# Mutations in a nanobody designed against adenylate kinase

The target is adenylate kinase from Actinomycetes, possibly a single domain of it.

Target sequence: MALSLVVPIFGPPAAGKTTLTLRLGSASGRRVFRLREHVSKEVLAATATSSEQLGWIDEFTVAEALRSYFKAAHDDPDVHTVLLDNFPGSANQVDQLLTTLWMLTPTPHIEAIEVVTDVRTLKQRARNRKVCHRCERDPISDPRLPAIPSSDDPWQCAHCGSLLHPRRGDSPRLLKARMQRYHHTAAGIRAGFTDSGITVTQLDTTNTIDGAAELLAPLLISRSRSL

Starting nanobody, numbered sequentially along the chain: QVQLVESGGGSVQAGGSLRLSCAASGVLSGIVIMGWFRQAPGKQREFVAAIRTSDGKTYYADSVKGRFTITRDNAKNTMYLQMDSLKPEDTAVYYCNAKKRASGGGFEDYWGQGTQVTVSS

This is the structural model for those sequences.
Amino acid sequence: MALSLVVPIFGPPAAGKTTLTLRLGSASGRRVFRLREHVSKEVLAATATSSEQLGWIDEFTVAEALRSYFKAAHDDPDVHTVLLDNFPGSANQVDQLLTTLWMLTPTPHIEAIEVVTDVRTLKQRARNRKVCHRCERDPISDPRLPAIPSSDDPWQCAHCGSLLHPRRGDSPRLLKARMQRYHHTAAGIRAGFTDSGITVTQLDTTNTIDGAAELLAPLLISRSRSL
Amino acid sequence: QVQLVESGGGSVQAGGSLRLSCAASGVLSGIVIMGWFRQAPGKQREFVAAIRTSDGKTYYADSVKGRFTITRDNAKNTMYLQMDSLKPEDTAVYYCNAKKRASGGGFEDYWGQGTQVTVSS
């Protein structure tokens, strides 16, 4: 069965979006789209790091990444569902996503998810989040995937034994800037979906990310079968 | 439940213009996107243009940007595709499409029968 479900997942920084997609994306027939994984090392390096840029990738690069990815996903008979981790990030990116998906025949179902989390929990998760530079060989040395610490040492990677590090984007200055960007863009993202007849479902991760994943799992199963 | 009828196809010389129309009838509540696809012989059907019914925002395939214009007359439930600066590569059967909201967060596709556009060099 061809691609039948697309799940954009957006929300504030440190809300658990990547943990959620890692957990849900491991099921058969599911794939996870992370924009940074579909962009050249040169583009990543050019956009890296200032609070003003916040890792912003230009419109042309985004459009080409989406077009290439979803053509490949559409053509792959083993792919039924794509989860988009932390995308879209703006109203313009909603339009780019919808344009890409409307090029597909048939058009997949779209289930937009906004993760909601209280501010205290966001700050605590950002302080505690660790990454592994060895397991995640990021092209510009800015790994973002959450690492699992060893039971013996919370600063040791359970997978490879290497020292874990805080995620760079979770520094207080960068986290504040990322929250401000989210506050400025979220209404436009919601409007972009609802104006196109796509409901935005809110998913609360304040208590646990695992509990939120359990709430979302039946929805994903139901929607992937309705084509 | 939704019927779409295309008109306005025909033959034209390269550089010429055509205007396609798509009249919609039936149960039209819940239509959120209308658009055009095309299919050349031996090729897969491809997206051309779309218009969102709520606010009139338009979307175009890269191959037609700047040459084609999609519009909608809400009072007549009719969508138009103005095709200017036509090229032989635009030769295809053009299909009107409407996407209607379905229960469960998906869309139902409705298609017209198609209208032939032929562009001679």
């Amino acid at each position: 069965m061809a691609l039948s479900l697309v799940v954009p997942i957006f929300g504030p920084p440190a809300a658990g979006k990547t943990t959620l997609t890692l957990r849900l994306g491991s099921a058969s027939g599911r794939r996870v789209f992370r924009l940074r994984e579909h962009v050249s090392k040169e583009v990543l390096a050019a956009t890296a790091t200032s609070s003003e840029q916040l890792g912003w990738i230009d419109e042309f690069t985004v459009a080409e990444a989406l077009r290439s990815y979803f053509k490949a996903a559409h053509d792959d008979p083993d792919v039924h569902t794509v989860l988009l981790d932390n995308f879209p990030g703006s109203a313009n990116q909603v339009d780019q996503l919808l344009t890409t998906l409307w090029m597909l025949t048939p058009t997949p179902h779209i289930e937009a998810i906004e993760v909601v989390t209280d501010v205290r929990t966001l700050k605590q998760r950002a302080r505690n989040r660790k990454v592994c530079h060895r397991c995640e060989r990021d092209p510009i040395s800015d790994p973002r995937l959450p690492a699992i610490p060893s039971s013996d040492d919370p600063w040791q990677c359970a997978h490879c034994g290497s020292l874990l590090h805080p995620r760079r984007g979770d520094s207080p200055r960068l986290l504040k800037a990322r929250m401000q960007r989210y506050h400025h863009t979220a209404a436009g993202i919601r409007a972009g979906f609802t104006d196109s007849g796509i409901t935005v479902t809110q998913l609360d991760t304040t208590n646990t990310i695992d509990g939120a994943a359990e709430l979302l799992a039946p929805l994903l199963i139901s929607r992937s079968r309705s084509l | 439940q939704v019927q779409l009828v295309e008109s306005g196809g025909g033959s034209v010389q390269a550089g010429g213009s055509l205007r396609l129309s798509c009249a919609a009838s039936g149960v039209l509540s819940g239509i959120v996107i209308m658009g055009w696809f095309r299919q050349a012989p031996g090729k897969q059907r491809e997206f051309v243009a779309a218009i969102r019914t709520s606010d009139g925002k338009t979307y175009y395939a890269d191959s037609v940007k700047g040459r084609f214009t999609i519009t909608r007359d809400n009072a007549k439930n009719t969508m138009y595709l103005q095709m200017d600066s036509l090229k032989p590569e635009d030769t295809a059967v053009y299909y009107c499409n409407a996407k209607k909201r379905a229960s469960g967060g998906g869309f139902e596709d409705y298609w017209g029968q198609g209208t032939q556009v032929t562009v001679s060099s």

All structures and binding changes described here are computational predictions, not experimental observations.

## Step 1: Lys99→Thr

Binder Lys99, in CDR3, rests against target Trp102 and hydrogen-bonds to target Thr107. Under Lys99→Thr, predicted affinity goes down sharply. No reliable binding pose emerges, perhaps because threonine is too short to replace either interaction. The starting design remains the baseline.

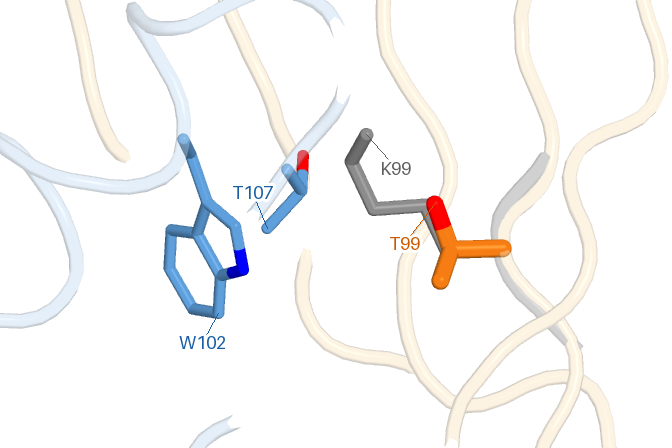
Lys99→Thr beside target Trp102 and Thr107, with the old side chain gray, the new one orange and target residues blue. These views use one predicted model apiece and draw its polar contacts as dashes; the description keeps to bonds found in a majority of the models.

## Step 2: Ile33→Phe

Binder Ile33, in CDR1, contacts target Trp102. Ile33→Phe is predicted to improve binding and joins the baseline. The ring reaches both Trp102 and Met103 on a target helix, probably covering this hydrophobic patch more fully. Binder Phe37 also gains contact with target Met103, and binder Lys99 adds a hydrogen bond to the backbone of target Trp102.

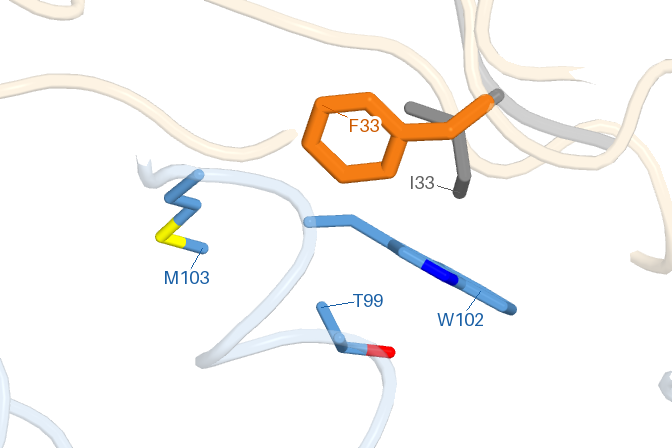
Ile33→Phe with target Thr99, Trp102 and Met103.

## Step 3: Val32→Phe

In the baseline, CDR1 residue Val32 lies against target Trp102. In this binder, Val32→Phe reduces computed binding, so valine stays. Phenylalanine touches the same tryptophan, but binder Lys99 loses a hydrogen bond to the backbone of target Leu104, and binder Trp111 leaves target Thr105. The added bulk may disturb the surrounding fit.

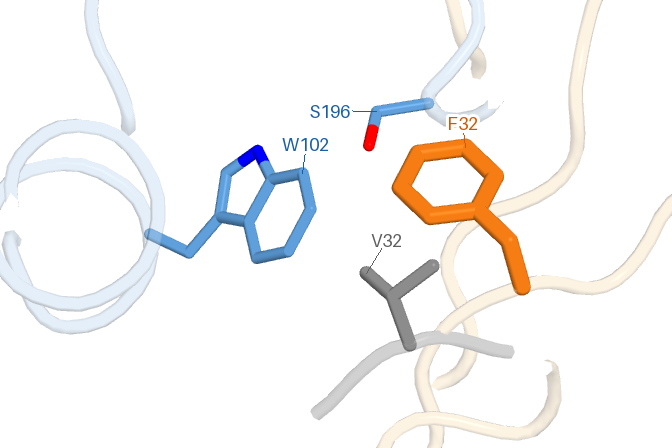
Val32→Phe with target Trp102 and Ser196.

## Step 4: Phe33→Val and Asp109→Met

Binder Phe33 covers target Trp102 and Met103, while Asp109 in CDR3 hydrogen-bonds to the backbone and side chain of target Thr107. Under Phe33→Val with Asp109→Met, modelled affinity falls steeply, and the baseline is unchanged. The variant cannot be placed with confidence. Valine offers less surface and methionine lacks the carboxylate, so either could be responsible.

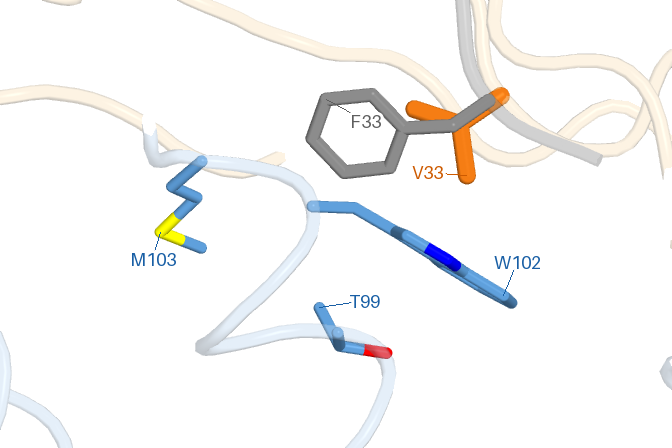
Phe33→Val with target Thr99, Trp102 and Met103.

## Step 5: Phe33→Tyr and Asp109→Leu

Phe33→Tyr and Asp109→Leu replace the same two binder residues, which contact target Trp102, Met103 and Thr107. The pair is expected to impair binding severely and is discarded. Again there is no dependable pose. Leucine cannot supply the aspartate's hydrogen bonds, and the tyrosine hydroxyl may suit a nonpolar site poorly, but the effects are not separated.

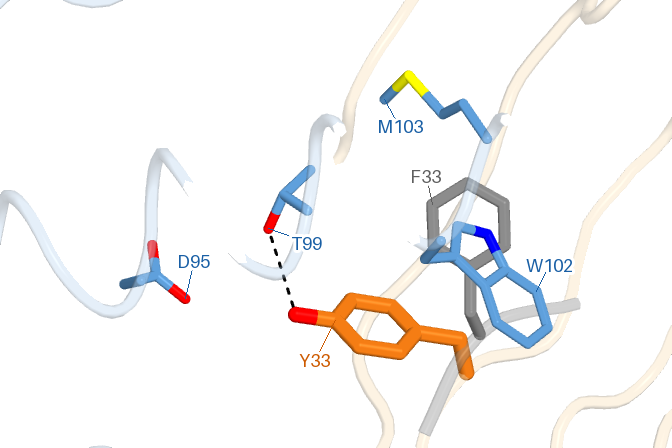
Phe33→Tyr with target Asp95, Thr99, Trp102 and Met103.

## Step 6: Lys57→Arg

Binder Lys57, in CDR2, has no persistent target contact in the baseline. Here, Lys57→Arg boosts predicted binding and is carried forward. Arginine only grazes target Glu59, which hardly explains the gain. The benefit may be indirect, since binder Phe33 now reaches target Thr99 and binder Phe37 reaches target Leu104.

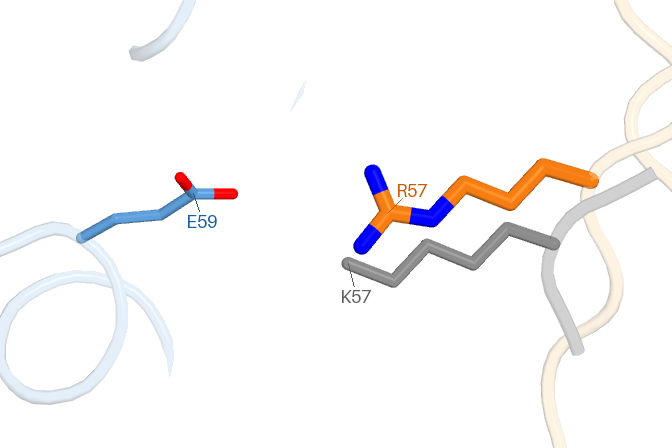
Lys57→Arg with target Glu59.

## Step 7: Phe33→Ala

Binder Phe33 now spans target Thr99, Trp102 and Met103. Under Phe33→Ala, computed affinity drops greatly, so phenylalanine is retained. Of those three, alanine touches only Trp102, and new salt bridges from binder Arg52 and Arg57 to target Asp95 do not compensate. This single mutation suggests that the ring's broad hydrophobic contact is central to the interface.

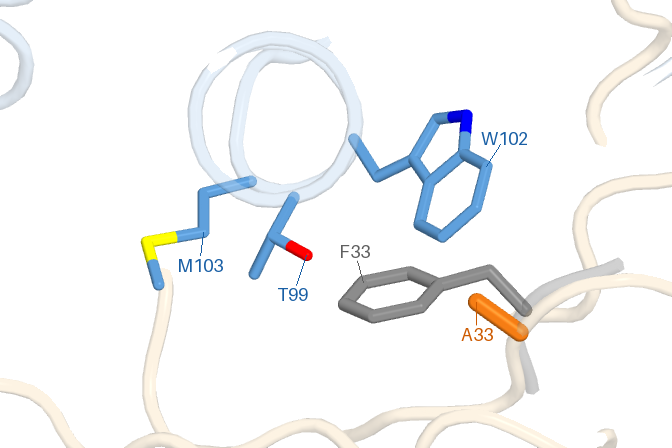
Phe33→Ala with target Thr99, Trp102 and Met103.

## Step 8: Val32→Trp and Lys99→Ser

Binder Val32 and Lys99 both touch target Trp102, and the lysine hydrogen-bonds to target Thr107 and the backbones of target Trp102 and Leu104. Val32→Trp with Lys99→Ser is predicted to impair binding greatly, and neither is kept. No trustworthy pose results. Crowding at binder position 32 and loss of the lysine's bonds are both plausible causes, given steps 3 and 1.

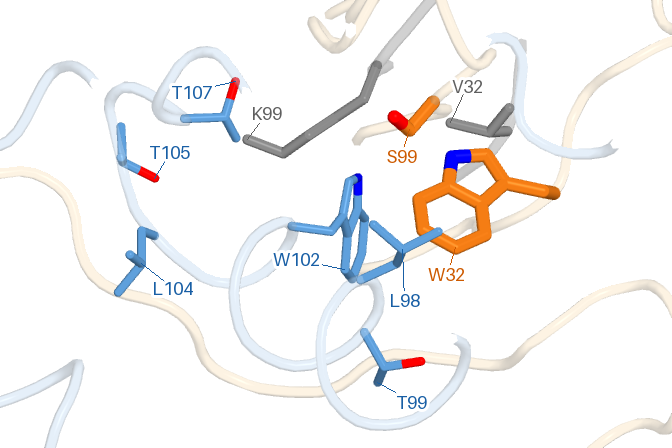
Val32→Trp and Lys99→Ser with target residues including Trp102, Leu104 and Thr107.

## Step 9: Val32→Thr and Asp109→Asn

Binder Val32 contacts target Trp102, and binder Asp109 bonds to target Thr107. Together, Val32→Thr and Asp109→Asn strongly reduce modelled binding, leaving the baseline as it is. Although both mutations roughly preserve shape, the pose becomes uncertain. The interface may need a nonpolar group at binder position 32, a carboxylate at 109, or both.

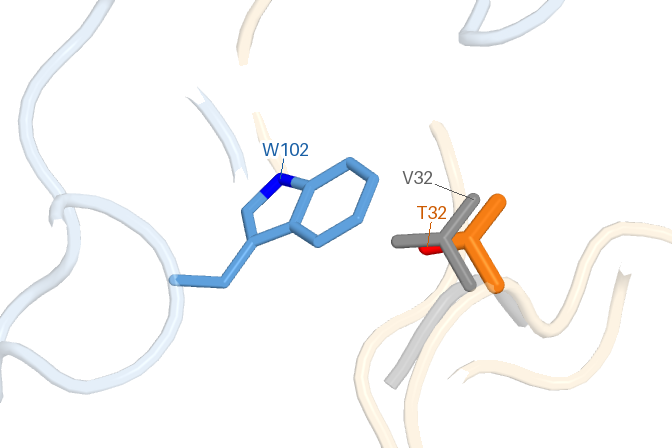
Val32→Thr with target Trp102.

## Step 10: Tyr59→Thr

Binder Tyr59, in CDR2, lies across target Thr99 and Met103. Under Tyr59→Thr, predicted affinity goes down, and tyrosine stays. Threonine keeps only the methionine contact, while binder Phe33 loses target Thr99 and binder Asp109 loses its bond to the target backbone. The smaller side chain probably gives neighbouring contacts less support.

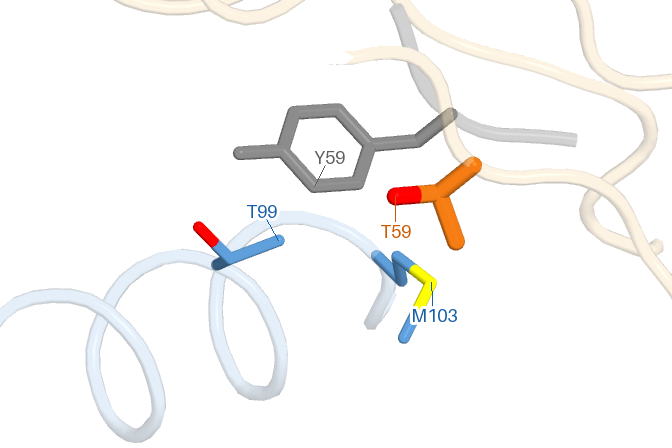
Tyr59→Thr with target Thr99 and Met103.

## Step 11: Tyr59→Arg and Gly104→Pro

Binder Tyr59 contacts target Thr99 and Met103, whereas Gly104 in CDR3 just brushes target Arg223. Tyr59→Arg with Gly104→Pro is expected to impair binding, so the baseline stands. Arginine keeps target Thr99 but loses Met103, and proline lightly meets target His109, Gly197 and Thr199. As in step 10, binder Phe33 and Phe37 each lose a contact, suggesting that removing tyrosine is costly, though proline's share is unresolved.

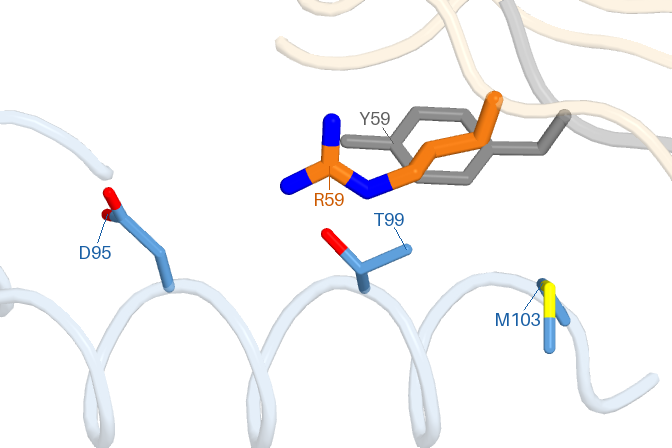
Tyr59→Arg with target Asp95, Thr99 and Met103.

## Step 12: Tyr59→Trp

Tyr59→Trp enlarges the binder ring that sits on target Thr99 and Met103. In this binder, it greatly reduces computed binding and is not adopted. Tryptophan contacts target Asp95 and hydrogen-bonds to target Thr99, but the nanobody shifts, and its Phe33 leaves target Thr99 and Met103. The larger ring seems incompatible with the baseline's fit along this helix.

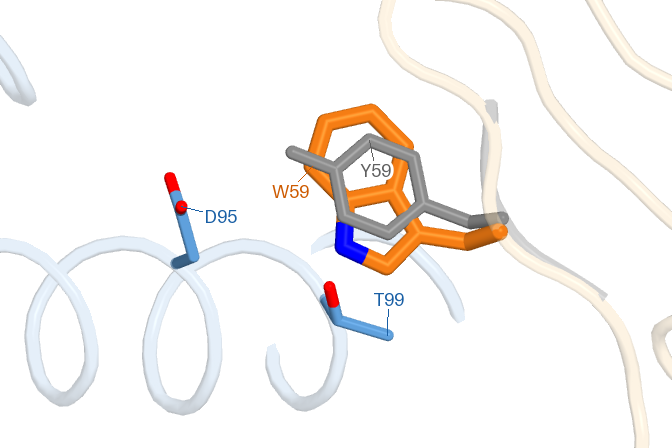
Tyr59→Trp with target Asp95 and Thr99.

## Step 13: Arg52→Lys and Gly104→Pro

Binder Arg52, in CDR2, hydrogen-bonds to target Thr99 and leans on target Trp102, while binder Gly104 skims target Arg223. Under Arg52→Lys with Gly104→Pro, predicted affinity goes up, and both enter the baseline.

Binder Lys52 and Arg57 form salt bridges with target Asp95, although binder Asp55 brings a like charge close to it. Proline makes the same light contacts as in step 11, and binder Arg101 gains a hydrogen bond to the backbone of target Asp195. Charge pairing may explain the gain, but neither mutation is tested alone.

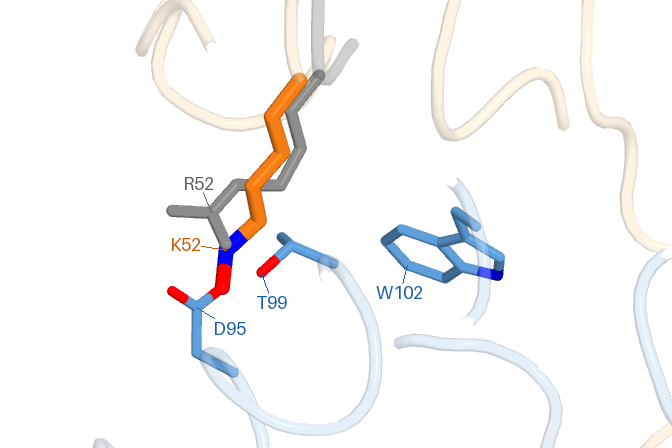
Arg52→Lys with target Asp95, Thr99 and Trp102.

## Step 14: Arg101→Leu

Binder Arg101, in CDR3, bonds to the backbone of target Asp195 and contacts target Ser196 and Gly197. Arg101→Leu is predicted to make little difference to binding, and the baseline keeps arginine. Leucine retains only the glycine contact, and binder Asp55 is no longer close to target Asp95. The arginine's extra contacts may contribute little, or reduced repulsion may offset their loss.

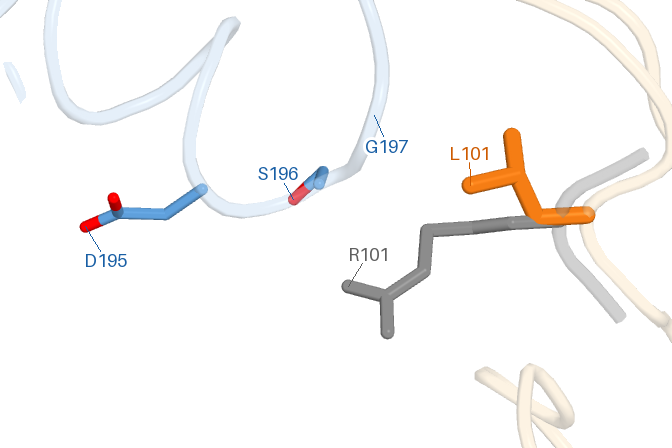
Arg101→Leu with target Asp195, Ser196 and Gly197.

## Final design: Ile33→Phe, Arg52→Lys, Lys57→Arg and Gly104→Pro

The best design is the baseline from step 13. It is predicted to bind far better than the starting nanobody, with a confidently modelled interface.

Final sequence: QVQLVESGGGSVQAGGSLRLSCAASGVLSGIVFMGWFRQAPGKQREFVAAIKTSDGRTYYADSVKGRFTITRDNAKNTMYLQMDSLKPEDTAVYYCNAKKRASPGGFEDYWGQGTQVTVSS

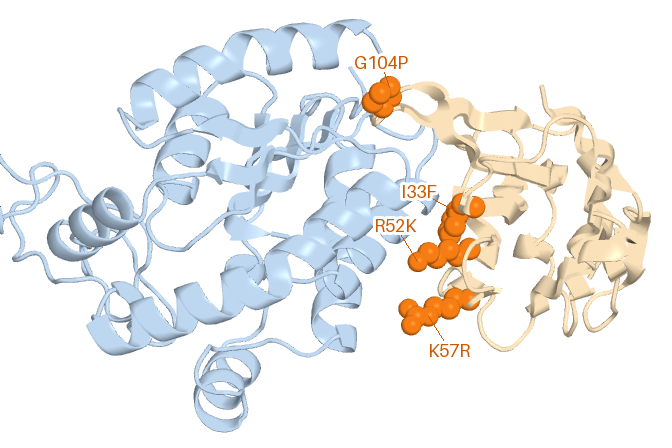
The final complex, with the target pale blue, the binder pale orange and the mutated side chains as orange spheres.

The predictions favor hydrophobic coverage of target Thr99, Trp102 and Met103. Among the residues tried, the binder does best with phenylalanine at 33, compact valine at 32 and tyrosine at 59. Its framework Phe37 and Phe47 and its CDR3 Phe107 also contact this patch but are untested.

Around this patch, the predictions favor a long, positive lysine at binder position 99 and an aspartate at 109, both bonding to the target loop that carries Thr107. Evidence for the aspartate comes only from paired mutations. Binder Lys52 and Arg57 supply positive charge opposite target Asp95. The separate contribution of binder Pro104 is unknown, and binder position 101 tolerates leucine.

The changes to avoid in the binder, by these predictions, are shrinking residue 33 or 99, enlarging 32, and replacing Tyr59 with a smaller, charged or bulkier side chain. Removing the carboxylate at 109 also appears risky. In these variants, new polar contacts do not make up for lost packing on the target helix.